# A helical minibinder against a bacterial glutaredoxin domain-containing protein

The starting design is a 64-residue minibinder that rests its first and third helices against a bacterial glutaredoxin domain-containing protein.

Target sequence: MASRARGTGAAGVRSVVVYSGPGCPACGQLKTYLRRHGVAFREVDISRDPHAAEKIARRSGQMAVPQTDINGRLVVGFDRATLDRLLGIQSKGVDS

Starting design: QLNPYQQLKRIMKRIGRRARRTGDKRRARREMRREARRIAKSLSPQEAEFLKQLLLYRMEALLA

All structures and outcomes here come from a structural model, so they are plausible predictions that no experiment has verified.

On binder helix 3, Phe50 lies against target Ile46, Ala53, Ile56, Ala57 and the loop residues Met63, Ala64 and Val65. Binder Gln53, Leu54 and Tyr57 continue the contact along the target's helical surface, and binder Arg58 forms a salt bridge with target Glu54. From helix 1, binder Tyr5 hydrogen-bonds to the same glutamate.

## Helix 1 and the target loop

Is the binder predicted to bind the target better with p.Tyr5Gln and p.Glu47Val? No, worse. Binder Tyr5 supplements its hydrogen bond by packing against target Ala57, Arg58 and Met63, while binder Glu47, on helix 3, only grazes that methionine. The variant cannot be placed reliably on the target. Losing the ring may matter, but the effects of the two substitutions cannot be separated.

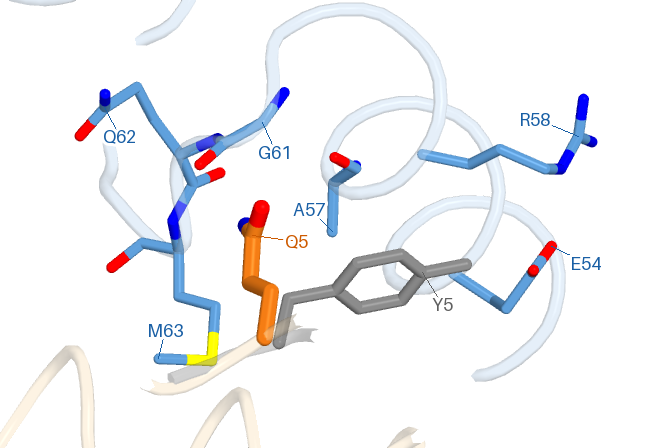
Binder p.Tyr5Gln, overlaid on the earlier pose, with the old side chain gray, the new one orange and target residues, including Glu54, Ala57, Arg58 and Met63, blue. Here and below, any dashes link polar atoms that lie close in one sampled model; only those that persist from model to model count as bonds in the text.

## The contact face of helix 3

In what direction, if any, would p.Tyr57His move predicted binding? In neither; it stays about level, and the running best keeps tyrosine. Both rings lie against target Pro50, His51 and Glu54, which suggests that the smaller one covers enough of this surface. Histidine adds a hydrogen bond to target Glu54 without evident benefit.

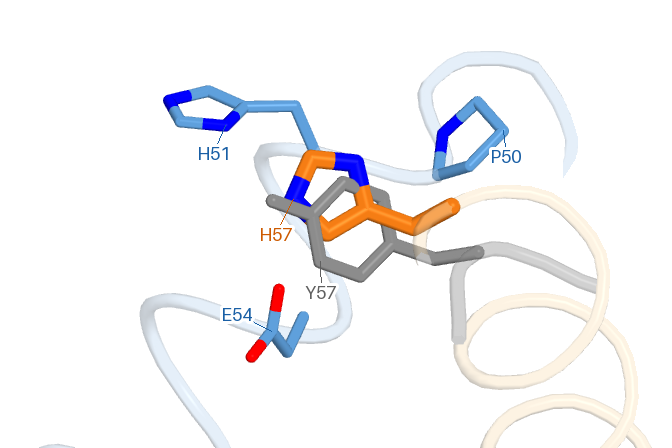
Binder p.Tyr57His beside target Pro50, His51 and Glu54.

Is the p.Gln53Ile variant expected to be a poorer binder than the running best? No, a far better one, and the substitution is carried forward. Isoleucine keeps glutamine's contacts with target Ile46, Ser47 and Pro50, though not Ala53. Binder Pro4 and Arg58 also lose some packing. The gain therefore seems to lie in the kind of contact: a branched hydrocarbon probably suits this largely nonpolar patch better than an amide, which is costly to remove from water.

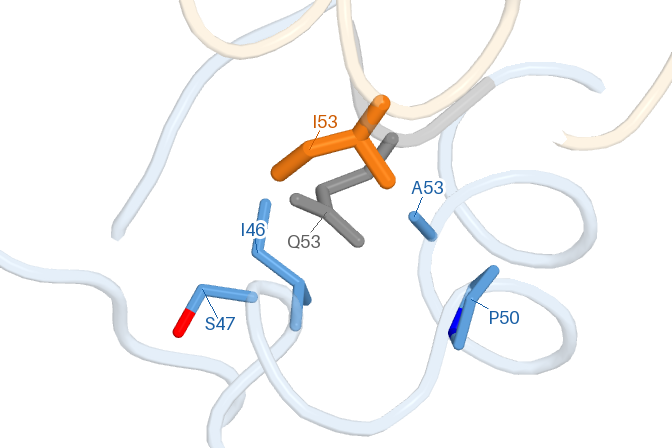
Binder p.Gln53Ile with target Ile46, Ser47, Pro50 and Ala53.

A quick check on p.Tyr57Leu: predicted gain, loss or wash? A large loss. In the running best, binder Tyr57 covers target Pro50, His51 and Glu54 and now hydrogen-bonds to the histidine. With leucine, no dependable binding arrangement emerges, suggesting that hydrophobicity alone cannot replace a flat ring here.

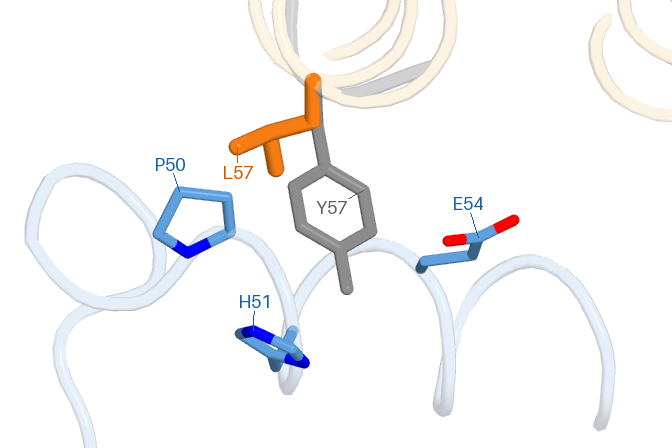
Binder p.Tyr57Leu, overlaid on the earlier pose, near target Pro50, His51 and Glu54.

Is the p.Glu47Leu variant a predicted improvement over the running best? No, it is a long step backward. Binder Glu47 merely brushes target Met63, yet replacing it leaves the binder's placement uncertain. So slight a contact does not explain the loss.

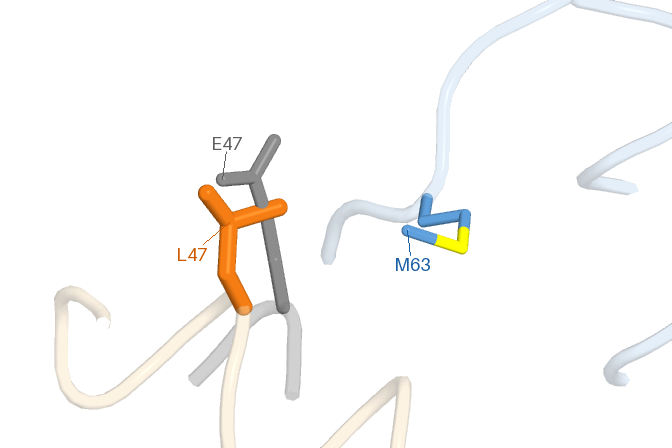
Binder p.Glu47Leu next to target Met63.

Does modelled binding survive p.Tyr57Gln intact? No, it weakens sharply. The ring that rests on target Pro50, His51 and Glu54 is gone, and the variant has no trustworthy pose. Since histidine is tolerated while leucine and glutamine are not, this position appears to need an aromatic ring, perhaps one with a polar group.

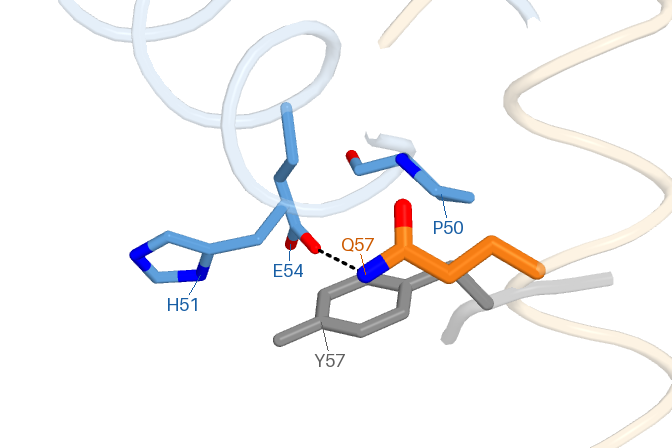
Binder p.Tyr57Gln facing target Pro50, His51 and Glu54.

Should the binder be expected to bind better with p.Leu54Val? Yes, and this variant becomes the running best. Valine touches target Ala53, Glu54 and Met63, just as leucine does. Elsewhere, binder Arg58 regains its packing against target Glu54, while binder Asn3 loses a hydrogen bond to the backbone of target Gly61. The shorter side chain may let the helix sit more comfortably, although the contacts do not settle the reason.

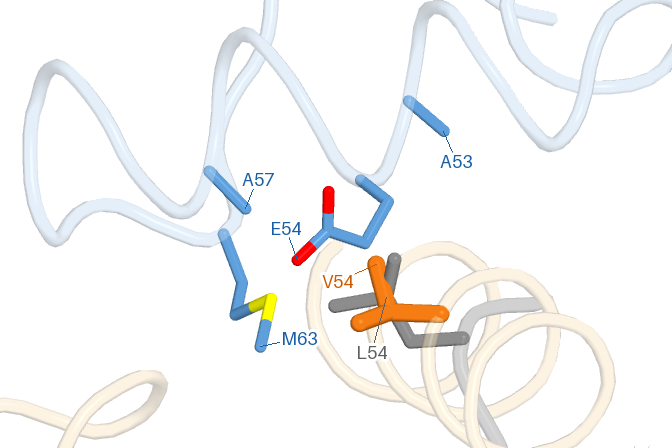
Binder p.Leu54Val among target Ala53, Glu54, Ala57 and Met63.

Which way, if any, would p.Val54Pro move computed binding? Steeply downward. Valine's fit against target Ala53, Glu54 and Met63 gives way to a complex that cannot be modelled with confidence. Unlike leucine and valine, proline lacks the backbone hydrogen needed for helical hydrogen bonding, so it probably distorts helix 3.

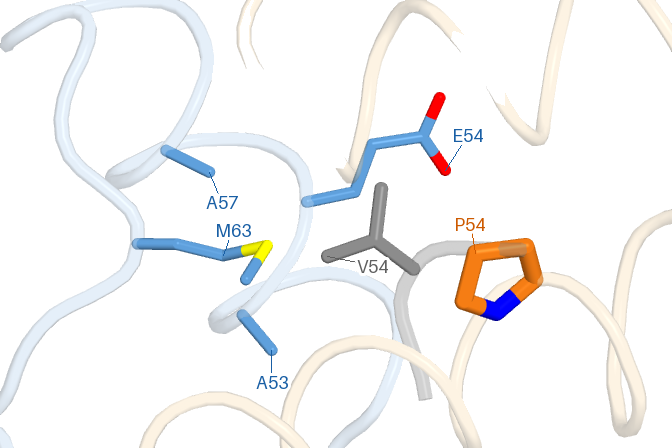
Binder p.Val54Pro with target Ala53, Glu54, Ala57 and Met63.

Is the variant with p.Leu51Gln and p.Arg58Phe predicted to be a poorer binder than the running best? No, it is far better, and both substitutions are kept. Binder Gln51 lies against target Met63, as leucine does, while binder Phe58 gives up the salt bridge and scarcely reaches target Glu54. Binder Ile53 gains contact with target Ala53, and binder Leu56 with target Pro50, as binder Tyr5 and Val54 leave target Met63. This redistribution may help, but the pair alone does not reveal which substitution is responsible.

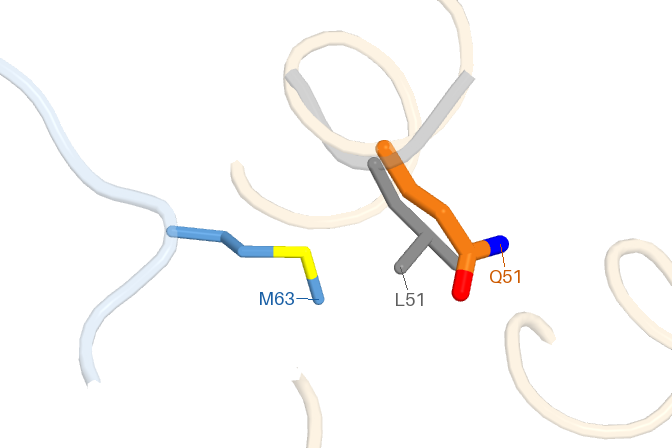
Binder p.Leu51Gln beside target Met63.

Is p.Tyr57His, on this new running best, a predicted gain, loss or wash? A wash, so tyrosine stays. Histidine holds on to target Pro50 and Glu54 but loses His51, and binder Leu43 picks up target Met63. Once more, keeping a ring seems to matter more than its exact contacts.

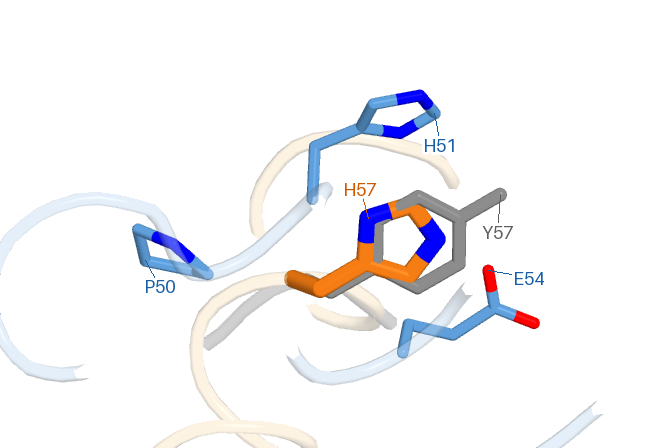
Binder p.Tyr57His near target Pro50, His51 and Glu54.

## In and around the target loop

Do p.Leu43Tyr and p.Glu47Asp together improve on the running best in predicted binding? No, they are a step backward. Both original residues only skim target Met63. Tyr43, in a binder loop, now packs against it, and binder Asp47 meets target Ala64. Binder Tyr5 adds packing and a backbone hydrogen bond with target Gly61, and binder Leu8 reaches target Met63. These additions do not explain the decline, and they show that more contact need not mean a better design.

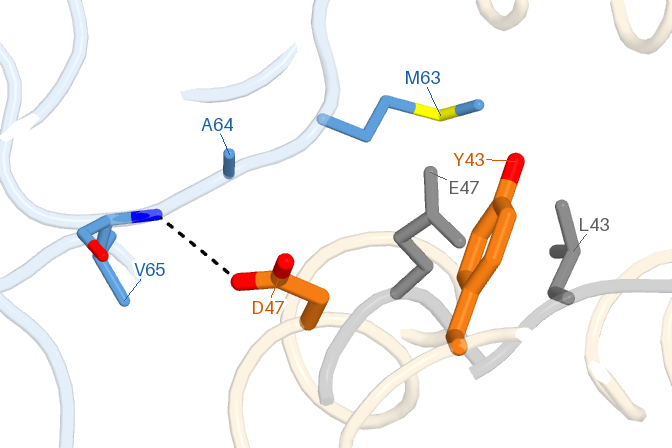
Binder p.Leu43Tyr and p.Glu47Asp with target Met63, Ala64 and Val65.

Does predicted binding come through p.Pro4Trp and p.Glu47Phe intact? No, it weakens greatly. Binder Pro4, on helix 1, and Glu47 both make only glancing contact with target Met63, and the variant finds no convincing position. Large rings might crowd the loop, but losing Glu47 could be enough, given the result with leucine there.

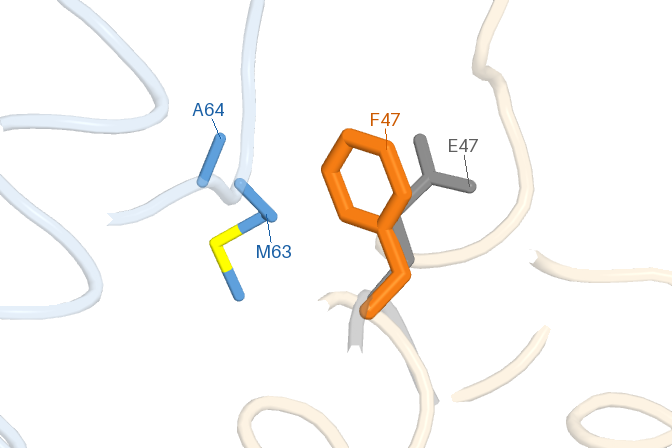
Binder p.Glu47Phe alongside target Met63 and Ala64.

Does the binder bind better in the model with p.Lys9Trp? No, far worse. Binder Lys9, on helix 1, hardly touches target Arg58, and the tryptophan variant cannot be positioned reliably. A bulky ring may fit poorly where a flexible, charged chain sits, but the contacts offer no clear cause.

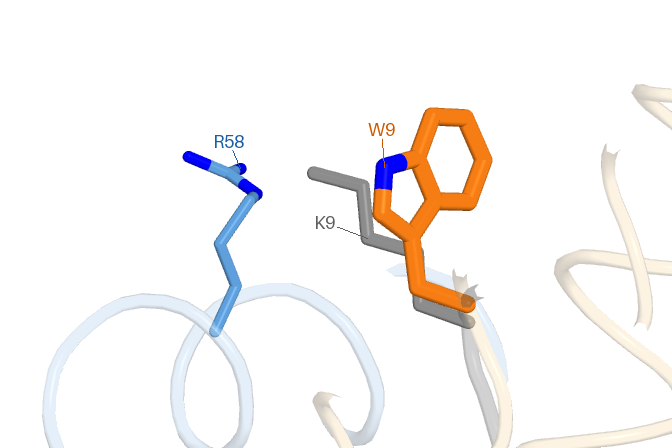
Binder p.Lys9Trp, overlaid on the earlier pose, near target Arg58.

In what direction, if any, would p.Pro4Lys with p.Phe50Leu move expected binding? Downward. Binder Leu50 retains target Ile46, Ala53, Met63 and Ala64 but falls short of Ile56, Ala57 and Val65. Binder Lys4 gains a backbone hydrogen bond with target Gly61, which binder Tyr5 now also touches, and binder Glu47 settles against target Met63. Poorer filling of the hydrophobic site is a likely cause, although neither substitution is tested alone.

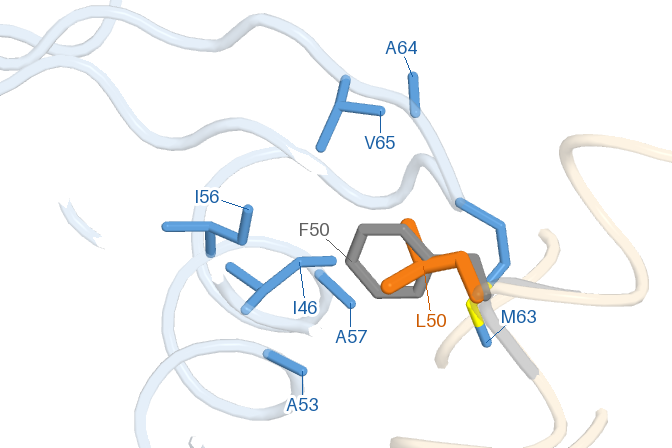
Binder p.Phe50Leu amid target Ile46, Ala53, Ile56, Ala57, Met63, Ala64 and Val65.

Is the variant with p.Asn3Thr and p.Glu47Leu a computed improvement over the running best? No, it is a setback. In the binder's opening loop, Asn3 rests on target Gly61, which threonine barely reaches. Binder Leu47 packs against target Met63 more fully than glutamate does. Either substitution could contribute, though every variant that replaces binder Glu47 fares worse.

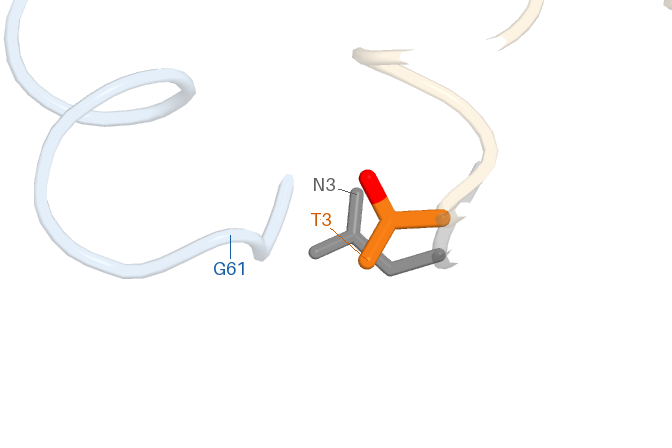
Binder p.Asn3Thr next to target Gly61.

A quick check on p.Gln51Leu: gain, loss or wash in predicted binding? A large loss. The restored leucine only brushes target Met63, and the binder shifts. Binder Asn3 leaves target Gly61, and binder Tyr5 loses both its hydrogen bond to target Glu54 and its contact with target Ala57. New contacts, including a salt bridge from binder Lys9 to target Glu54, do not compensate. This reversal shows that Gln51 matters when Phe58 is present, perhaps by favoring the pose that engages Tyr5.

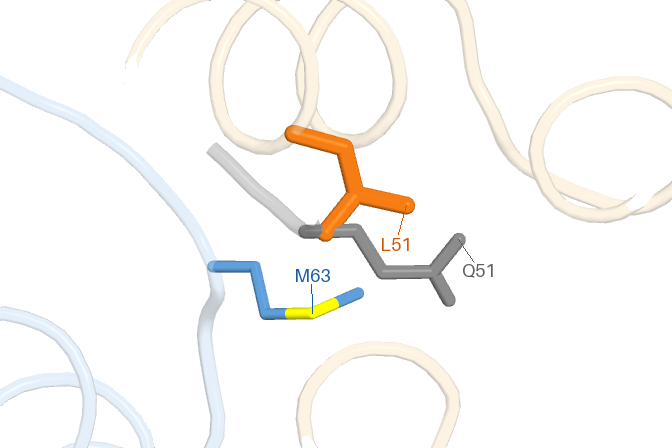
Binder p.Gln51Leu beside target Met63.

## The whole interface

The best design overall carries p.Leu51Gln, p.Gln53Ile, p.Leu54Val and p.Arg58Phe. It is predicted to bind far better than the starting design, and its interface is modelled with confidence.

Final design: QLNPYQQLKRIMKRIGRRARRTGDKRRARREMRREARRIAKSLSPQEAEFQKIVLLYFMEALLA

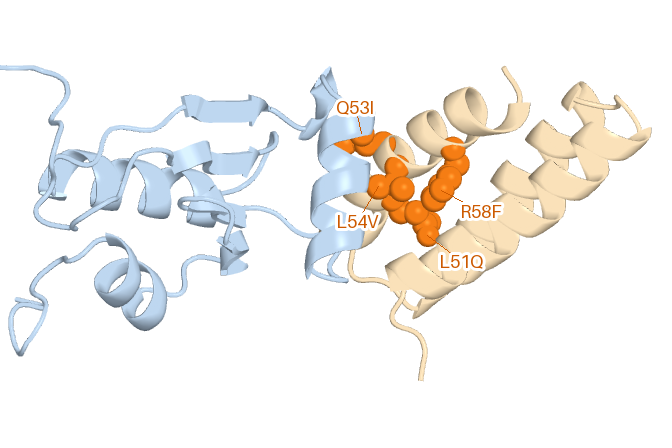
The final complex, with the target pale blue, the binder pale orange and the side chains that differ from the start as orange spheres.

The predictions favor a largely nonpolar face on binder helix 3. Phe50 spans the hydrophobic site between the target's helical surface and its loop, Ile53 covers target Ile46 and Pro50, and a compact Val54 sits alongside. Binder position 57 favors a ring, either tyrosine or histidine. Polar groups have their places too: binder Gln51 lies by target Met63, and binder Tyr5 hydrogen-bonds to target Glu54. The salt bridge from binder position 58 appears dispensable, although phenylalanine's own contribution there is unknown.

The predictions argue against proline at binder position 54, leucine or glutamine at 57, tryptophan at 9 and leucine at 51 alongside Phe58. Less directly, they discourage shrinking binder Phe50 or Tyr5. They also favor keeping binder Glu47, even though it makes little contact with the target.